# Replacements in a minibinder against an SRPBCC family protein

The target is an SRPBCC family protein from Actinomycetota, or possibly one domain of it.

Target sequence: MSEWTVSVTRDIAADSSAIYDLIADITRMGEWSPENTACAWKDGFDNPVVGAEWVGENVNGEFEWQTEGRITEAERGQVFAFDAKVGDFVFSKWRYEFEPIDGGTRVTEHTLDLRPEKVKAMGLKMSGIEDRDARNRETMEATLAALALAAER

Starting binder: VTGRDWSERDVAMFIYDFFVKEYERLHGRPPSDAQKAEILRLAYLAAYPELDDEILDALKRVIR

A model of the two together, with the target as the first chain:
Amino acid sequence: MSEWTVSVTRDIAADSSAIYDLIADITRMGEWSPENTACAWKDGFDNPVVGAEWVGENVNGEFEWQTEGRITEAERGQVFAFDAKVGDFVFSKWRYEFEPIDGGTRVTEHTLDLRPEKVKAMGLKMSGIEDRDARNRETMEATLAALALAAER
Amino acid sequence: VTGRDWSERDVAMFIYDFFVKEYERLHGRPPSDAQKAEILRLAYLAAYPELDDEILDALKRVIR
């Protein structure tokens, strides 16, 4: 199987568990992501465990839309992963990997685009983003940079 | 269900769910049954462009 659609990596001068705790608290996603500006746990969830779900708000200029997330892996300081979905339909998968290195942590963020062509066309119309892979690379790099600023303080 | 395995019906239902949730975001309440039926019809049209588009155009003309 072809693996990830986009992957970005950054070395962050902080402990892996500290970085993990920042990203795993999805209610803080708007502090890191330039597109996913707010997230809130769905009723019955309040912490980042496998199966926990949230609603995410997304913005691009005048385009606004909602998506949902569901945690699929939650190994503190090692792996944090979730499905991006609408209802029962998973349209992309996301995974953060944390590798200890000398002086900090190597963080890799991955996304896998699962959208069929018609859903990609709809995504363009609803988000205004023509090249989703290029936009994801940009926002993923921005997210890791923001996490670094927060964690290296 | 992943998008790589989606049938055209799955695509229609994804579109339907998306727009129902967008309606809820915009209005603070779910769509009515009549509004859900319209969203479903349009979602189905978007997912099955060949025959469904022509059929829906014909139905629009008949009911006008």
């Amino acid at each position: 199987m072809s693996e990830w659609t986009v992957s970005v990596t950054r070395d962050i001068a902080a402990d892996s568990s500290a970085i993990y705790d920042l990203i795993a608290d999805i209610t803080r996603m708007g502090e890191w992501s330039p597109e996913n500006t707010a997230c809130a746990w769905k009723d019955g969830f309040d912490n980042p465990v496998v199966g926990a779900e949230w609603v995410g708000e997304n913005v691009n200029g005048e385009f606004e839309w909602q998506t949902e997330g569901r945690i699929t892996e939650a190994e503190r300081g090692q792996v944090f992963a979730f499905d991006a979905k609408v209802g029962d339909f998973v349209f992309s998968k996301w995974r953060y990997e944390f590798e200890p290195i000398d002086g900090g942590t190597r963080v890799t963020e991955h996304t896998l685009d699962l959208r069929p062509e018609k859903v990609k066309a709809m995504g363009l119309k609803m988000s205004g983003i023509e090249d989703r892979d290029a936009r994801n690379r940009e926002t993923m790099e921005a997210t890791l940079a923001a996490l670094a600023l927060a964690a290296e303080r | 269900v992943t998008g790589r395995d989606w049938s055209e019906r799955d695509v229609a239902m994804f579109i339907y769910d998306f727009f129902v949730k967008e309606y809820e975001r915009l209005h603070g309440r779910p769509p009515s049954d009549a509004q859900k039926a319209e969203i479903l019809r349009l979602a189905y049209l978007a997912a099955y462009p060949e025959l469904d588009d022509e059929i829906l155009d014909a139905l629009k003309r008949v009911i006008r």

Every structure and every statement about binding here comes from computation, and none from measurement.

## Mutant 1: G3S and F18W

Binder Gly3 only grazes the target, while Phe18, on helix 1, rests against target Trp65, Val86, Met122 and Met126. The mutant's affinity is estimated to be lower than that of the starting design, which remains the running best.

Ser3 brushes target Leu114. Trp18 loses Met126, and binder Glu22 lets go of target Trp65 and Gln66. The larger ring may crowd this patch, though either replacement could be responsible.

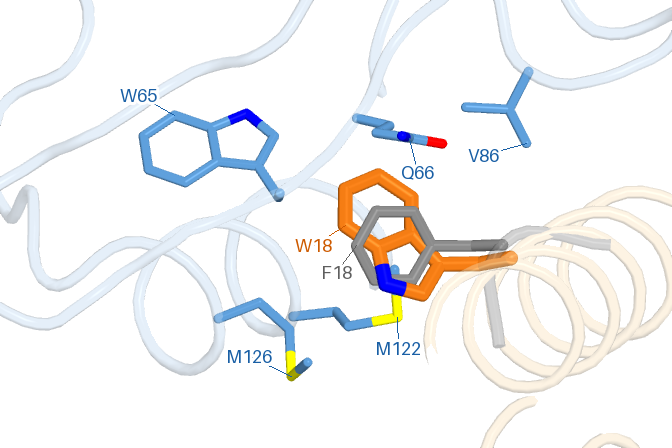
F18W beside target Trp65, Gln66, Val86, Met122 and Met126, with the old side chain gray, the new one orange and target residues blue. The close-ups each come from a single predicted structure, whose polar contacts are dashed; some don't hold up in repeat predictions, and the text doesn't count them.

## Mutant 2: F14W

Binder Phe14, on helix 1, sits among target Val86, Phe89, Phe91, Val119 and Met122. Here F14W sharply lowers predicted binding.

The mutant has no reliable placement on the target. This hydrophobic pocket between strands and helix probably fits a phenyl ring too closely to admit an indole.

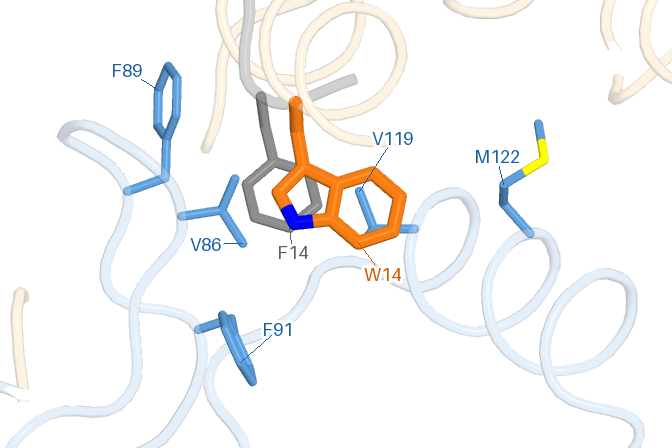
F14W among target Val86, Phe89, Phe91, Val119 and Met122.

## Mutant 3: W6I and F18I

Trp6, in the binder's opening loop, covers target Phe89, Pro116 and Val119, and binder Phe18 fills the patch by target Trp65. My prediction is that the pair greatly weakens binding.

No trustworthy complex emerges. Isoleucine is hydrophobic but may lack the reach and flat face of these rings. The two effects cannot be separated.

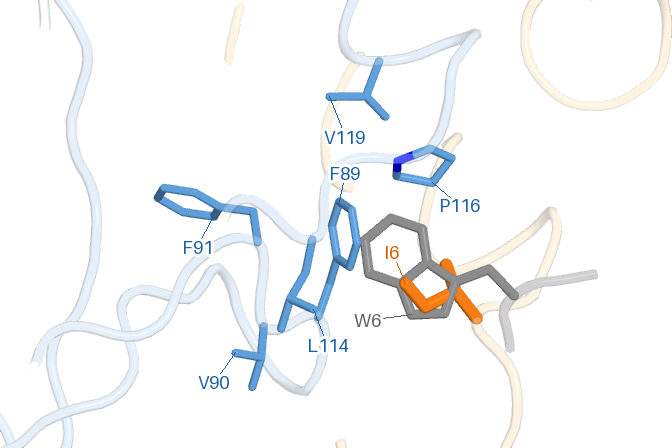
W6I with target Phe89, Phe91, Pro116 and Val119.

## Mutant 4: M13R and F14L

On binder helix 1, Met13 leans on target Phe89, which also lines the pocket around binder Phe14. Following these replacements, modelled binding is greatly reduced.

The binder's position is too uncertain to assign contacts. Leucine may underfill the pocket, arginine may bring unwelcome charge to its rim, or both.

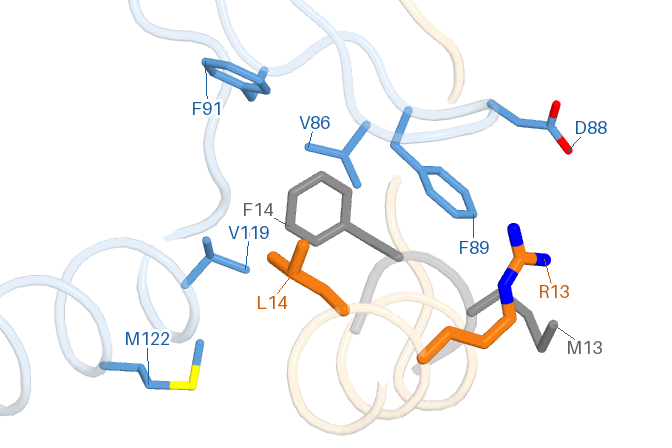
M13R and F14L with target Val86, Asp88, Phe89, Phe91, Val119 and Met122.

## Mutant 5: V1F and E22S

Binder Val1 shares a backbone hydrogen bond with target Val90. Glu22, on binder helix 1, lies against target Trp65 and hydrogen-bonds to the Gln66 backbone. By the model's reckoning, this mutant is a far weaker binder than the running best.

It finds no dependable bound arrangement. Serine is probably too short to stand in for glutamate, although the bulky new terminus may also contribute.

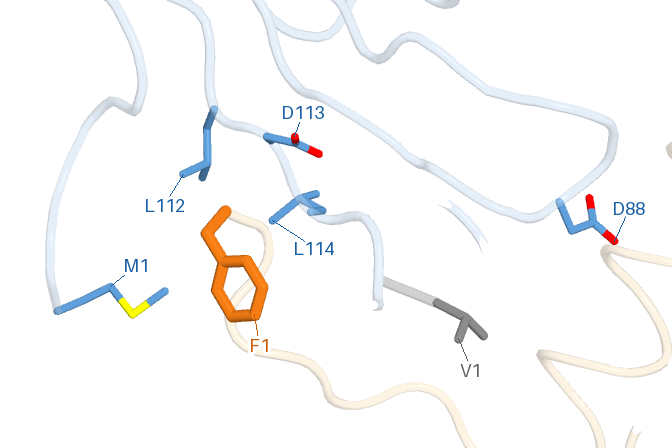
V1F, laid onto the earlier design's pose, near target Met1, Asp88, Leu112, Asp113 and Leu114.

## Mutant 6: F19M

Binder Phe19, on helix 1, touches target Met122 and Met126. Judged against the running best, F19M confers diminished predicted binding.

Met19 keeps only Met126, and a new contact between binder Asp53 and target Lys125 does not compensate. A broad ring seems to span the methionines better than a thin, flexible chain.

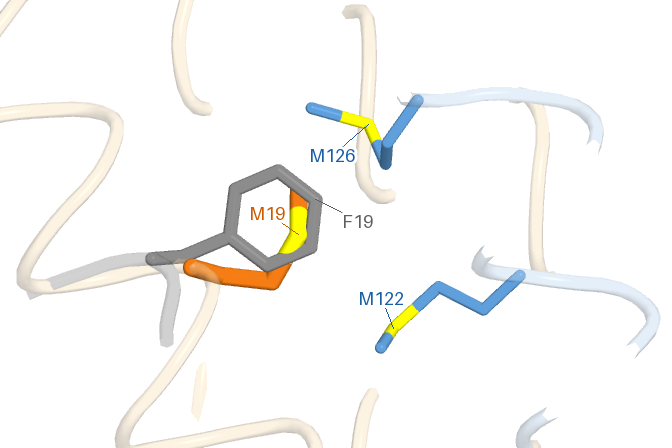
F19M beside target Met122 and Met126.

## Mutant 7: E22L and A46W

Binder Glu22 holds target Trp65 and the Gln66 backbone, while Ala46, on helix 2, scarcely reaches target Lys118. The mutant's affinity is estimated to be lower than that of the running best.

Trp46 hydrogen-bonds to the Lys118 backbone and meets target Ala121, Met122 and Lys125. Leu22, however, only skims target Glu64, and binder Phe14 and Phe18 lose target Met122 and Met126, respectively. The losses along helix 1 plausibly outweigh anything the tryptophan adds.

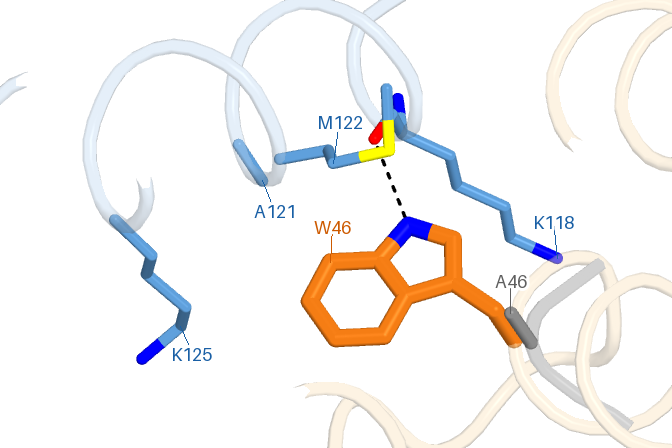
A46W with target Lys118, Ala121, Met122 and Lys125.

## Mutant 8: K21R

Binder Lys21, on helix 1, forms a salt bridge with target Glu68 and touches Val86. Here K21R raises predicted binding, and it is carried forward.

Arg21 keeps the bridge but leaves Val86. Elsewhere, binder Glu8 and Val11 engage target Lys118, and binder Leu51 reaches target Met122. Arginine's broad guanidinium group may pair better with the carboxylate while letting the binder settle differently.

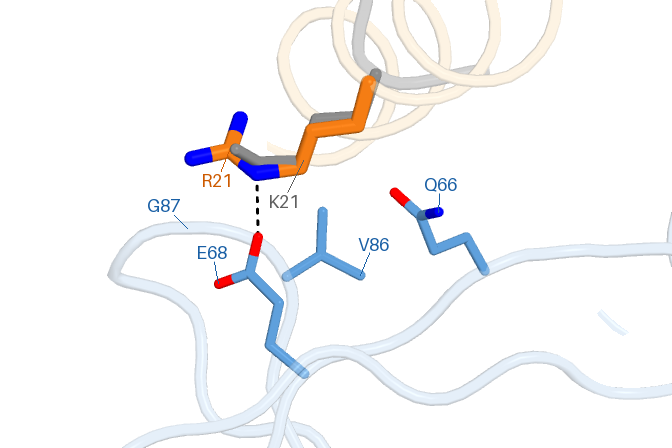
K21R with target Gln66, Glu68, Val86 and Gly87.

## Mutant 9: G3S

Gly3, in the binder's opening loop, has no lasting target contact in the running best. Following G3S, computed binding is reduced.

Ser3 now rests on target Leu114, while binder Leu56 loses target Lys125. The contacts give no clear explanation, but the loop may need glycine's backbone freedom.

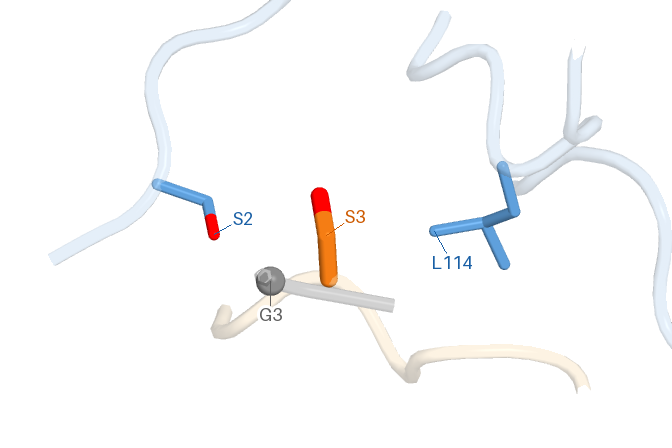
G3S near target Ser2 and Leu114, with the old binder laid onto the new pose.

## Mutant 10: D57Q

Binder Asp57, on helix 3, makes a salt bridge with target Lys125. By the model's reckoning, the D57Q mutant is a weaker binder than the running best.

Neutral Gln57 finds no stable partner. Binder Asp53 takes up a bridge to Lys125, but this apparently does not replace the negative charge at position 57.

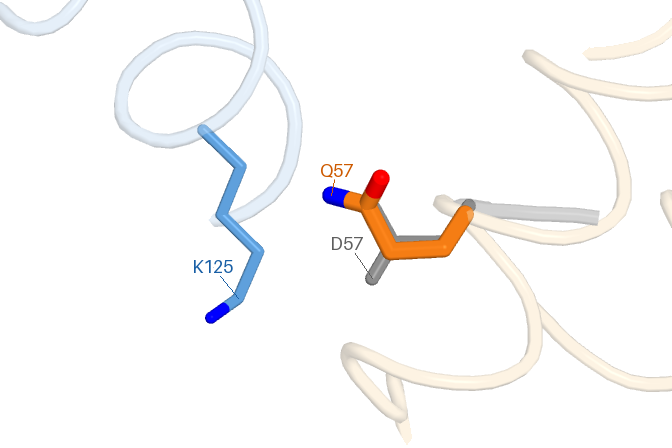
D57Q beside target Lys125.

## Mutant 11: E22I

Binder Glu22 hydrogen-bonds to the backbone of target Gln66. Judged against the running best, E22I confers greatly diminished binding in the model.

Ile22 lies against target Phe63 instead, and binder Phe14 and Phe18 each lose some packing. Isoleucine's side chain cannot make the hydrogen bond, which probably helps align helix 1. The mutants containing E22S and E22L fit that reading.

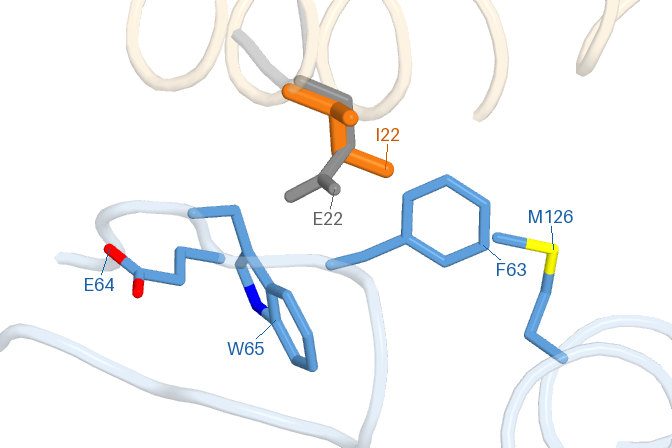
E22I with target Phe63, Glu64, Trp65 and Met126, the old binder laid onto the new pose.

## Mutant 12: V1K and V11E

In the running best, binder Val1 has no persistent contact, and Val11, on helix 1, touches target Lys118 and Val119. My prediction is that the pair leaves binding about unchanged, and neither replacement is kept.

Lys1 forms backbone hydrogen bonds with target Asp88 and Val90. Glu11 gives up Val119 but gains target Pro116 and a salt bridge to Lys118. The new polar contacts may merely offset lost packing and the cost of shedding water.

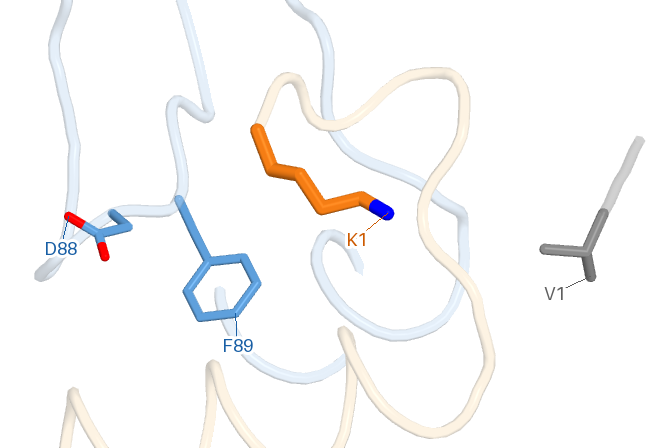
V1K near target Asp88 and Phe89, with the old binder laid onto the new pose.

## Mutant 13: A46Y and P49R

Binder Ala46 has no steady partner, and Pro49, in the loop after helix 2, hydrogen-bonds through its backbone to target Lys118. The mutant's affinity is estimated to be higher than that of the running best, so both replacements are carried forward with K21R.

Tyr46 lies along Lys118, each residue's side chain hydrogen-bonding to the other's backbone, while Arg49 keeps proline's bond. Binder Asp53, Leu56 and Lys60 gain contacts around target Met122 and Lys125, although binder Glu8 and Val11 release Lys118. A fuller grip on this target helix is the likely benefit, but the pair's effects are not separated here.

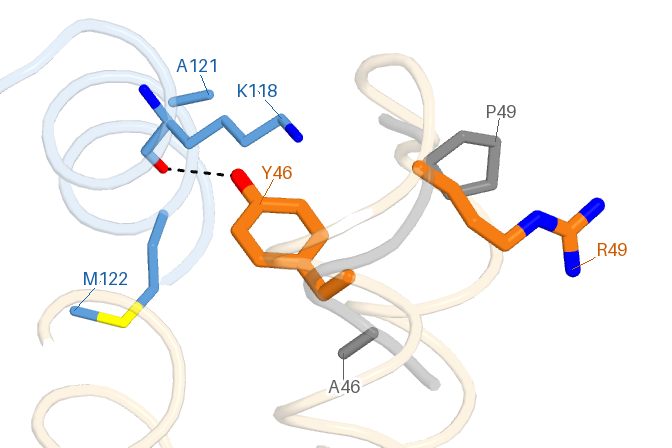
A46Y and P49R with target Lys118, Ala121 and Met122.

## Mutant 14: A47L

The backbone of binder Ala47, on helix 2, hydrogen-bonds to target Lys118. Here A47L lowers predicted binding.

Leu47 hardly meets Lys118, binder Val11 loses target Val119, and binder Asp53 loses target Lys125. The added bulk may push the binder away from the target helix.

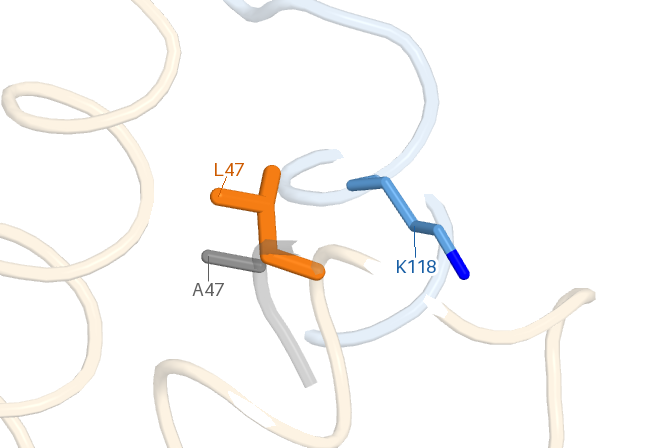
A47L beside target Lys118.

## Mutant 15: F18V

Binder Phe18 spans target Trp65, Val86, Met122 and Met126. I expect from the model that F18V greatly weakens binding.

Val18 reaches only target Phe63 and Trp65, and binder Glu22 loses its hydrogen bond. Valine seems too small to link strands and helix. With the tryptophan and isoleucine mutants, this suggests a site matched to phenylalanine.

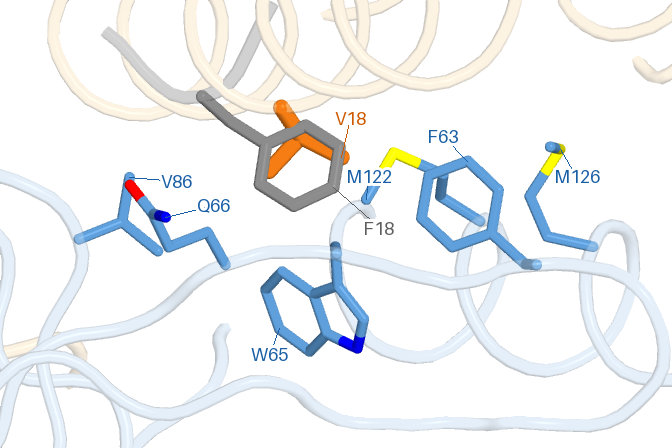
F18V with target Phe63, Trp65, Gln66, Val86, Met122 and Met126.

## Mutant 16: Y46Q

Binder Tyr46 holds target Lys118 through packing and hydrogen bonds. Following Y46Q, predicted binding is sharply reduced.

Gln46 makes no lasting contact, binder Phe18 and Leu56 lose target Met122, and binder Asp57 loses its salt bridge. Since Arg49 is still present, the tyrosine matters in its own right, probably because its ring offers a rigid surface that glutamine lacks.

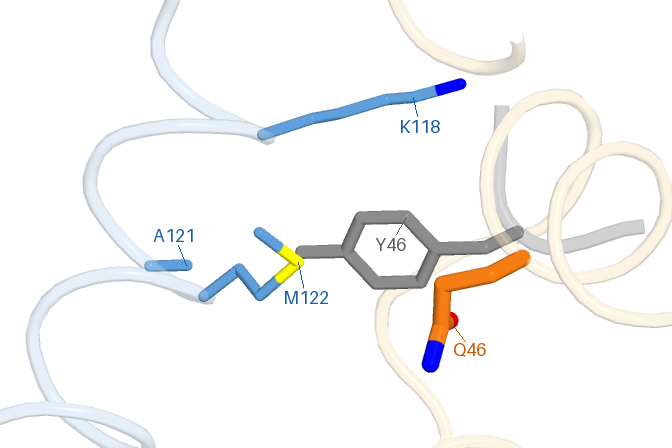
Y46Q with target Lys118, Ala121 and Met122.

## Mutant 17: F19D

Binder Phe19 covers target Met122 and Met126. By the model's reckoning, the F19D mutant is a much weaker binder than the running best.

Asp19 holds neither methionine, and binder Lys60 loses target Lys125 and Met126. A short, charged side chain presumably suits this nonpolar surface even less than methionine does.

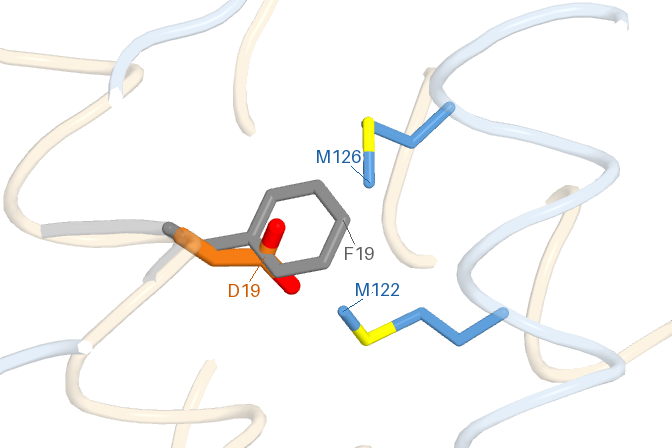
F19D beside target Met122 and Met126.

## Mutant 18: R4N

Arg4, in the binder's opening loop, shares a backbone hydrogen bond with target Leu114. Judged against the running best, R4N confers no clear change in predicted binding, and it is not kept.

Asn4 has no stable contact, which suggests that this peripheral bond contributes little.

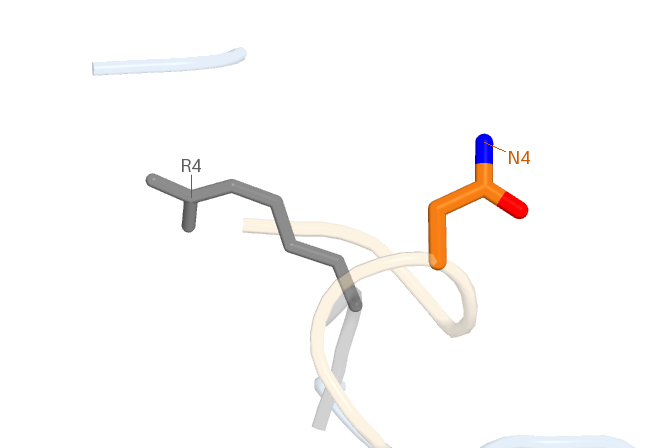
R4N, with the old binder laid onto the new pose and no target residue close enough to draw.

## The design with K21R, A46Y and P49R

The overall best is mutant 13, which is predicted to bind far better than the starting design, with a confidently modelled interface.

Final binder: VTGRDWSERDVAMFIYDFFVREYERLHGRPPSDAQKAEILRLAYLYAYRELDDEILDALKRVIR

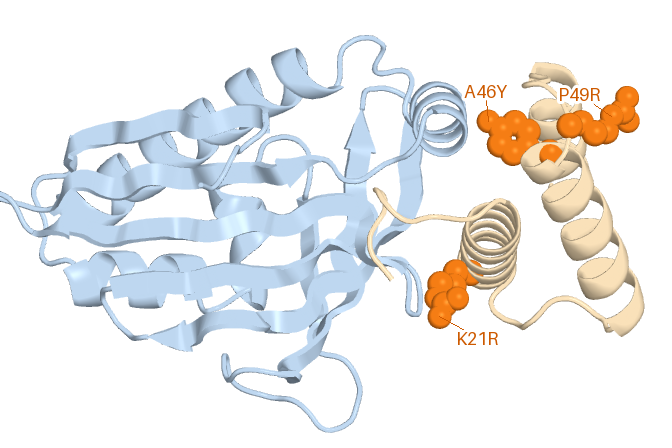
The final complex, with the target pale blue, the binder pale orange and the K21R, A46Y and P49R side chains as orange spheres.

## What the predictions favor

The predictions favor an aromatic core of binder Trp6, Phe14, Phe18 and Phe19 against the hydrophobic surface between the target's strands and helix. Single replacements support phenylalanine at 14, 18 and 19, whereas Trp6 is tested only in a pair. Along the strands, they favor arginine at 21 for target Glu68 and glutamate at 22 for the target's Gln66 backbone.

Facing the target helix, they favor tyrosine at 46 and a small residue at 47 around target Lys118, with an acidic residue at 57 opposite target Lys125. Binder positions 1, 4 and 11 appear more tolerant, on limited evidence, while glycine is preferred to serine at 3.

The changes to avoid are resizing the core rings, putting charge against the target's methionines, making position 22 nonpolar, removing the ring at 46, adding bulk at 47 and neutralizing position 57.